Engineer: What is the target?

Analyst: It is a YutG/PgpA domain-containing protein from Bacilli, and the sequence may cover just one domain. The site is a mostly helical surface that mixes nonpolar side chains with polar and charged ones.

Engineer: The target sequence is MKYDLYDNCIELLKEREVTIEDMAALVIFSQQKYYPELTLDDASYAIQRVLKKREVQNVIMTGIELDKLAEAQKLSPEFQKIMEKDNPLYGIDEVIVLSILNLYGSIAFTNYGYLDKLKPLILERLNENHEGVCNVFLDDIVGAIAAAACSKIAHNHASDEI

The starting design, a minibinder of 88 residues, is GISSLLKKMIIELLEDLAQFAEIFDNSPDVDKSTFDEMEDMLDGMEHMAEKLKRLNSDGDEDIQELLEAFEKLYDEVREALDERRAAQ

Here is the predicted structure of the unmutated complex.
């Protein structure tokens, strides 16, 4: 069986109401001031390239699965409490996305910090507390994917390579 | 381990901040949009450092020293940027 999770990850994100265009808009928000001619198509392509990485796909699957189990009340009792409260002492949601950021380096770290501080666009929705909804991992995952794409765009302009 | 990853990331943030400070010191004339870009970069670095600080729940001494070095340099760079922006 072929191990290619790209289409599966797109579907998982879509089920959580996150599209490539949503994440591309975060890239535009962060990067257009540096590259005024940057288009949504350019940003979408960068997002797609990030989603092709197996490491990224594994993080998406893991995080969304845990968010869904928390929504379904299927986690062990103490873990359920941690996820429901978005307990800041847990921190694994943040650690797991460092594996994505580490692939792309310091530009990704800086942009992730920027996006996470401001919570713009879709990140605002993912950060909101709603009964029956858990985005503990998804918030961090979306921010990290967008930040990784920002780094890819920056490297493309520096090296004229895409 | 998690401590090794945190240490690596803080070292990279500190190196980036040091490079930022050197570039800033050597760039005497910046316009408003460049100041906005510099502030955005500093804000992202600080926020990421705060996340890494919270993840250092075990209080690893090497990580703590690196974070203190980052915070000291960050405060110096932020103050210099604020002073130069105010003089604009």
């Amino acid at each position: 069986m072929k191990y290619d999770l790209y289409d599966n990850c797109i579907e998982l994100l879509k089920e959580r109401e996150v599209t490539i265009e949503d994440m591309a808009a975060l890239v535009i928000f962060s990067q257009q001031k540096y590259y005024p001619e940057l288009t949504l198509d350019d940003a979408s392509y960068a997002i797609q390239r990030v989603l092709k990485k197996r490491e990224v796909q594994n993080v998406i699957m893991t995080g969304i699965e845990l968010d869904k189990l928390a929504e379904a009340q299927k986690l062990s009792p103490e873990f359920q409490k941690i996820m429901e409260k978005d307990n800041p002492l847990y921190g694994i949601d943040e650690v797991i996305v460092l594996s994505i950021l580490n692939l792309y380096g310091s530009i990704a770290f800086t942009n992730y910090g920027y996006l996470d501080k401001l919570k713009p666009l879709i990140l605002e929705r993912l950060n909101e507390n709603h009964e029956g909804v858990c985005n503990v991992f998804l918030d961090d995952i979306v921010g990290a994917i967008a930040a990784a794409a920002c780094s890819k765009i920056a490297h493309n302009h520096a090296s004229d390579e895409i | 381990g998690i401590s090794s990853l945190l240490k690596k990331m803080i070292i990279e943030l500190l190196e980036d901040l040091a490079q930022f400070a050197e570039i800033f010191d050597n760039s005497p004339d910046v316009d408003k949009s460049t100041f906005d870009e510099m502030e955005d970069m500093l804000d992202g670095m600080e926020h990421m450092a705060e996340k890494l600080k919270r993840l250092n729940s075990d209080g690893d001494e090497d990580i703590q020293e690196l974070l203190e070095a980052f915070e000291k340099l960050y405060d110096e760079v932020r103050e210099a940027l604020d002073e130069r922006r105010a003089a604009q």

How does it sit on the target?

Analyst: Its first helix lies along the target's V95, L98, N102, S106 and F109. Its second reaches from the target's K33 and Y34, past Y112 to K117, to E94. All structures and effects here come from a prediction model rather than measurement, and real binding may differ. Each mutant is compared with the reference, the best design so far, and every mutation is in the binder.

Engineer: What do I2K and L55N do together?

Analyst: They are predicted to destabilize the complex, so the starting design remains the reference. I2 packs against the target's V95, and L55 against G91, E94 and V95. The mutant cannot be placed with confidence. Polar side chains probably suit this largely nonpolar patch poorly, though neither mutation can be singled out.

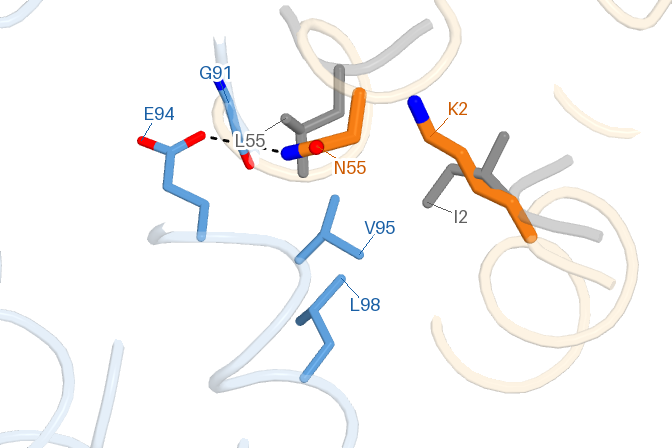
I2K and L55N near the target's G91, E94, V95 and L98, with old side chains in gray, new ones in orange and target residues in blue. Only one of the repeated predictions is pictured each time, with dashes for its possible hydrogen bonds; some don't hold up in repeat predictions, and the text doesn't count them.

Engineer: And K8H with E46L?

Analyst: This pair is predicted to destabilize the complex and is dropped. K8 hydrogen bonds to the target's N102, while E46 has no lasting contact. No reliable pose emerges for the mutant. The shorter histidine may not reach N102, but E46L could also contribute.

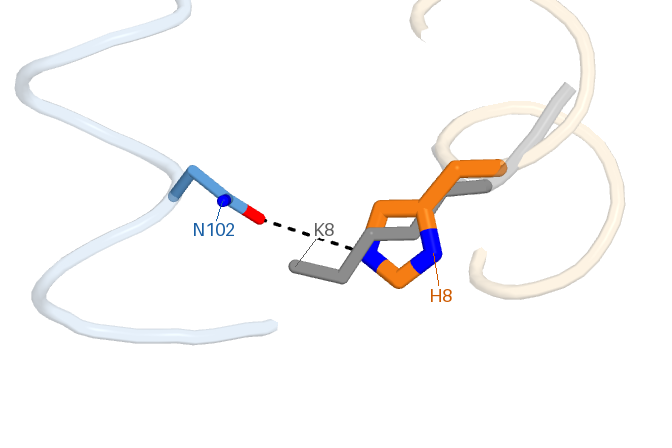
K8H beside the target's N102.

Engineer: What about D40T and L55K?

Analyst: The prediction is a less stable complex, so the reference stands. D40 forms a salt bridge with the target's K33 and rests against Y114. Threonine lacks the charge for that bridge, and lysine at 55 brings a charge next to the target's V95. Either could matter, and the mutant's placement is too uncertain to tell.

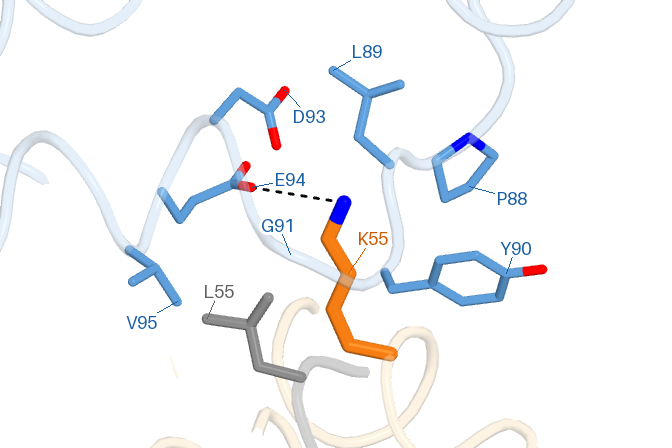
L55K with the target's G91, E94, V95 and their neighbors.

Engineer: How does K8E with H47S fare?

Analyst: It is predicted to destabilize the complex and is set aside. H47 lies against the target's G113, D116 and K117 and hydrogen bonds to D116. Serine is probably too small to cover that surface, while K8E reverses the charge beside the target's N102. Without a trustworthy pose, these remain inferences.

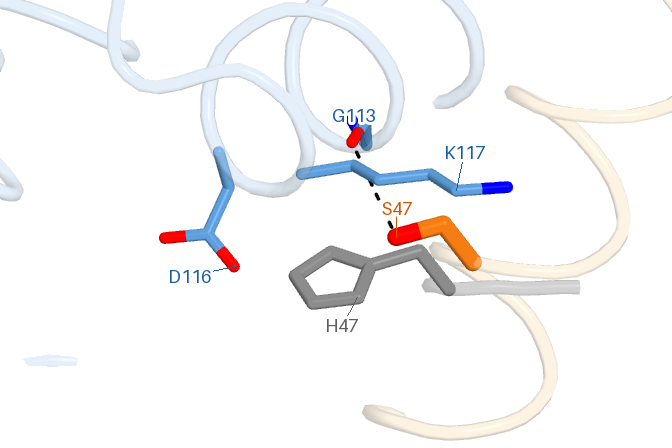
H47S near the target's G113, D116 and K117.

Engineer: What does M41Y do?

Analyst: It is predicted to stabilize the complex greatly, and this mutant becomes the reference. M41 only grazes the target's Y34 and T110, whereas tyrosine packs against T110. Elsewhere, the binder's E37 gains packing with the target's K33, and L55 loses touch with G91. The tyrosine plausibly fills space that methionine leaves open.

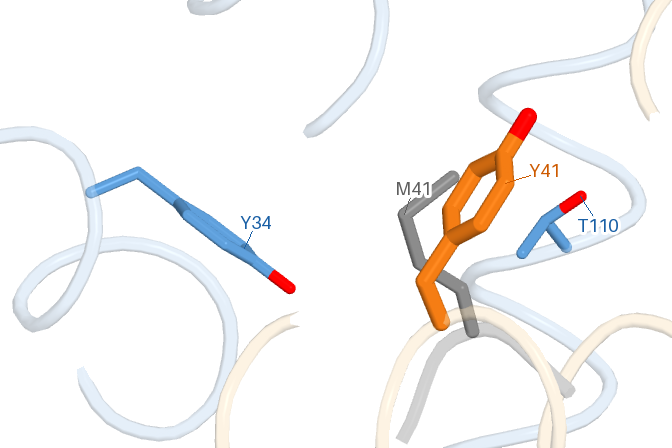
M41Y with the target's Y34 and T110.

Engineer: What happens with E12A and T34I?

Analyst: A large destabilization is predicted, and neither is kept. In the reference, E12 hydrogen bonds to the backbone of the target's S106 and leans on F109. The binder's T34 has no steady partner. The model cannot settle on a pose for the mutant. Alanine can neither make that hydrogen bond nor reach as far, so E12A is the likelier cause, though it is not isolated.

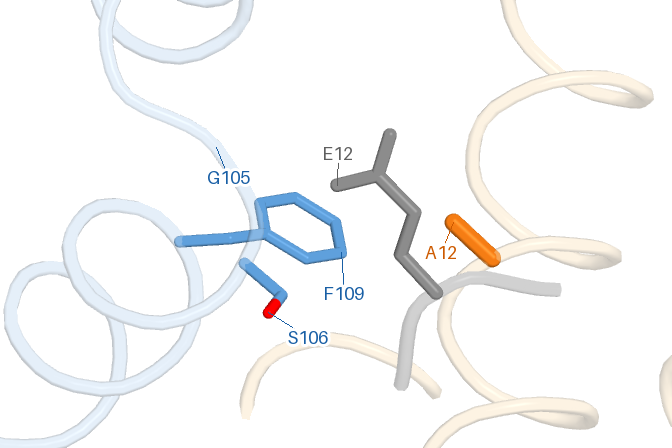
E12A near the target's G105, S106 and F109.

Engineer: And Y41F?

Analyst: It is predicted to destabilize the complex severely, so tyrosine stays. The packing of Y41 on the target's T110 gives way to an uncertain pose. Only the hydroxyl is removed, which suggests that an aromatic ring alone is not enough. Y41 shows no hydrogen bond to the target in the reference, so the contacts do not explain the size of the effect.

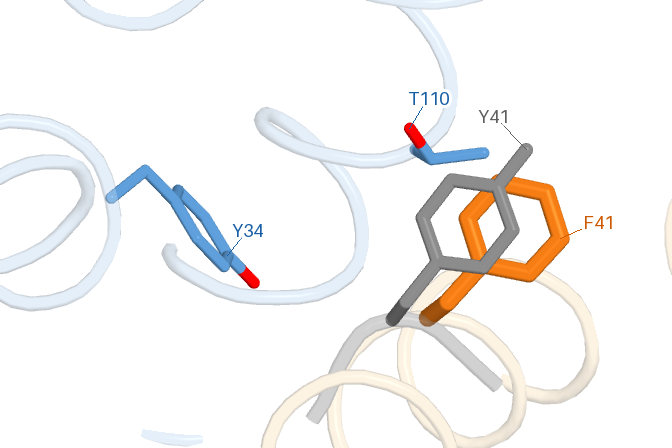
Y41F with the target's Y34 and T110.

Engineer: What about I2L with T34K?

Analyst: Together they are predicted to stabilize the complex, and both enter the reference. Leucine at 2 packs on the target's V95 just as isoleucine does, and the binder's position 34 has no steady contact before or after. Both new residues favor helices more than the beta-branched ones they replace, which may help, but the contacts offer no explanation.

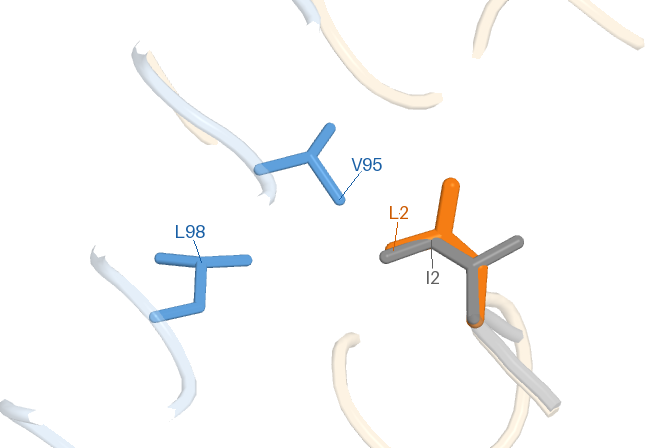
I2L beside the target's V95 and L98.

Engineer: How does R54Y compare?

Analyst: It is predicted to destabilize the complex, and arginine is retained. R54 forms a salt bridge with the target's E94, which tyrosine trades for a hydrogen bond to the backbone of P88. The binder's I23 also loses contact with the target's I162. The new bond apparently does not make up for those losses.

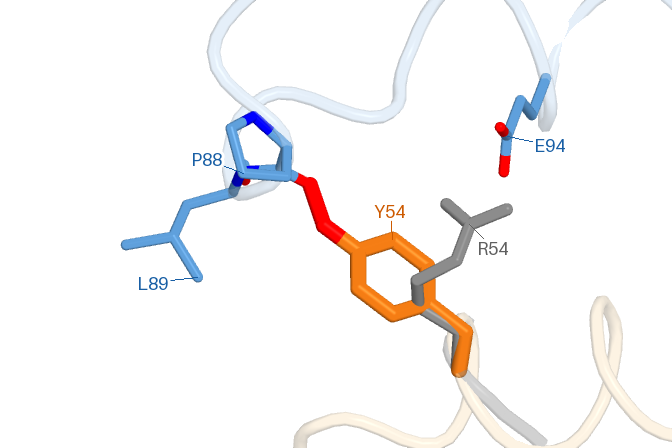
R54Y near the target's P88, L89 and E94.

Engineer: What do E50G and K51I do?

Analyst: The pair is predicted to stabilize the complex, giving a new reference. K51 packs against the target's E94, Y112 and D116 and forms salt bridges with both acids. Isoleucine keeps only the packing on Y112, while the binder's L55 gains contact with the target's L98. Position 50 has no steady contact either way. Nonpolar packing may be worth more here than the bridges, since a partly buried lysine must shed water, but the credit belongs to both mutations together.

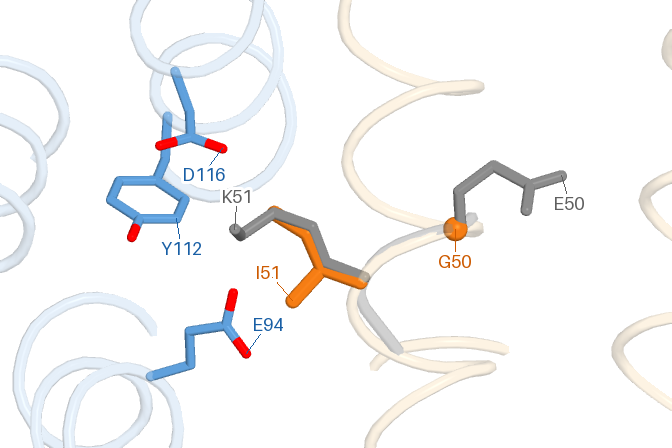
E50G and K51I with the target's E94, Y112 and D116.

Engineer: And L2M with M45Q?

Analyst: Predicted stability is essentially unchanged, so the reference stays. Methionine at 2 still packs on the target's V95. At 45, glutamine replaces packing on the target's T110 with a hydrogen bond to it, and the binder's D16 gains packing with S106. Threonine has both a methyl and a hydroxyl, so it may accept either partner, although the two mutations could also cancel out.

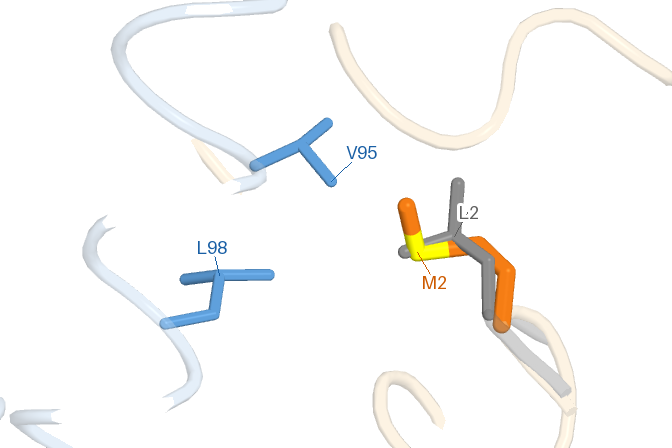
L2M beside the target's V95 and L98.

Engineer: What does L13F do?

Analyst: It is predicted to destabilize the complex and is not carried forward. L13 packs on the target's F109, and phenylalanine touches T110 as well. However, the binder's I51 loses the target's Y112, and L55 loses L98. The larger ring may shift the binder at the expense of packing elsewhere.

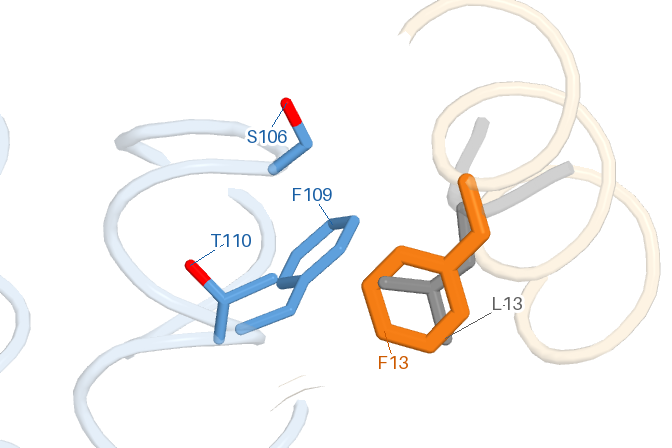
L13F with the target's S106, F109 and T110.

Engineer: What about D36A?

Analyst: No appreciable change in stability is predicted, and the reference keeps D36. Neither aspartate nor alanine makes a steady contact with the target, so this charge seems dispensable.

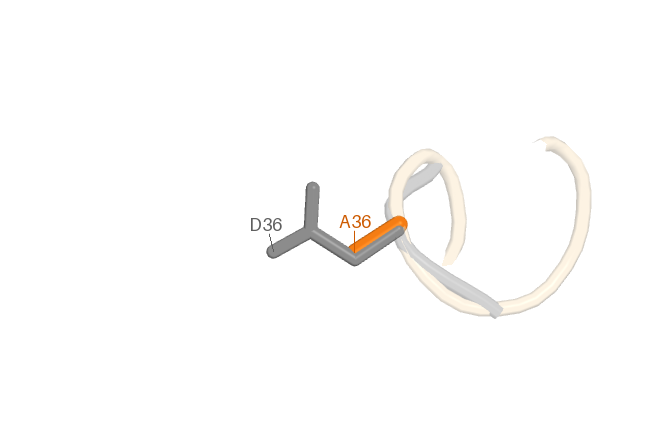
D36A, with no target residue close enough to be drawn.

Engineer: How does L13F behave with L73I?

Analyst: This mutant is predicted to destabilize the complex, leaving the reference in place. F13 again reaches the target's F109 and T110, while position 73, in the third helix, has no steady contact with either side chain. The binder's E37 and D40 lose packing with the target's K33, and the hydrogen bond from D40 moves from Y114 to Y34. The binder's Y41 gains a hydrogen bond to S106 and packing on I107. These changes again suggest a shifted fit, with the gains failing to offset the losses.

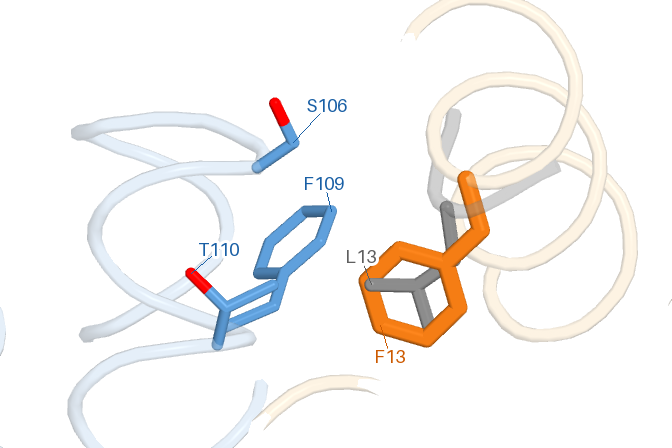
L13F near the target's S106, F109 and T110.

Engineer: And L13F with M9I?

Analyst: The complex is predicted to be about as stable as the reference, which is retained. I9 packs on the target's L98 and F109 as M9 does, and F13 touches F109 and T110. The binder's D40 gains a hydrogen bond to the target's Y34, and Y41 gains packing on I107. Meanwhile E12 loses F109, and E37 and D40 lose packing with K33. Since L13F alone is unfavorable, M9I seems to compensate, perhaps because the shorter side chain leaves room for the ring.

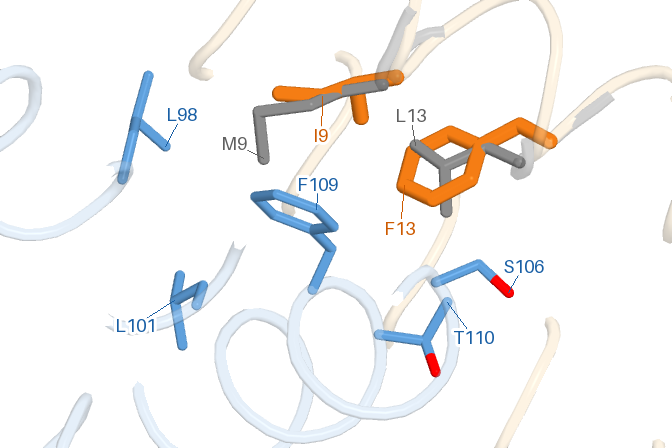
M9I and L13F with the target's L98, L101, S106, F109 and T110.

Engineer: Which design comes out best overall?

Analyst: It is the one carrying I2L, T34K, M41Y, E50G and K51I. Its complex is predicted to be far more stable than the starting one, and its interface is modelled with confidence.

Its sequence is GLSSLLKKMIIELLEDLAQFAEIFDNSPDVDKSKFDEMEDYLDGMEHMAGILKRLNSDGDEDIQELLEAFEKLYDEVREALDERRAAQ

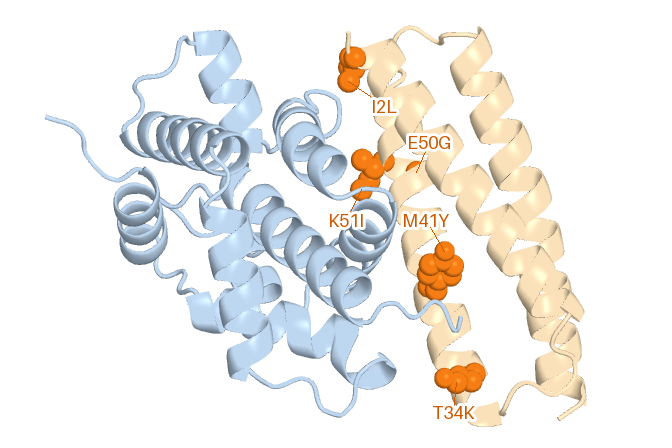
The final complex, with the target in pale blue, the binder in pale orange and the side chains that differ from the start as orange spheres.

Engineer: What does this target want from a binder?

Analyst: The predictions favor a nonpolar core, with the binder's L2, L5, M9 and L55 covering the target's V95 and L98, and L13, M48 and I51 covering F109 and Y112. The clearest single preference is tyrosine at 41, against the target's T110. The binder's F20 and I23 add packing on the target's I162.

Around that core, the favored design pairs the binder's D40 with the target's K33, D43 with K117 and R54 with E94. It also has hydrogen bonds from the binder's K8 to N102, D16 to S106 and H47 to D116, and keeps E12 against F109. The salt bridges from position 51 appear expendable.

The predictions argue against phenylalanine at 41, tyrosine at 54, and phenylalanine at 13 without a compensating change. Polar residues at 2 or 55, replacing K8 or D40, and small residues at 12 or 47 also look unfavorable, though that evidence comes only from paired mutations.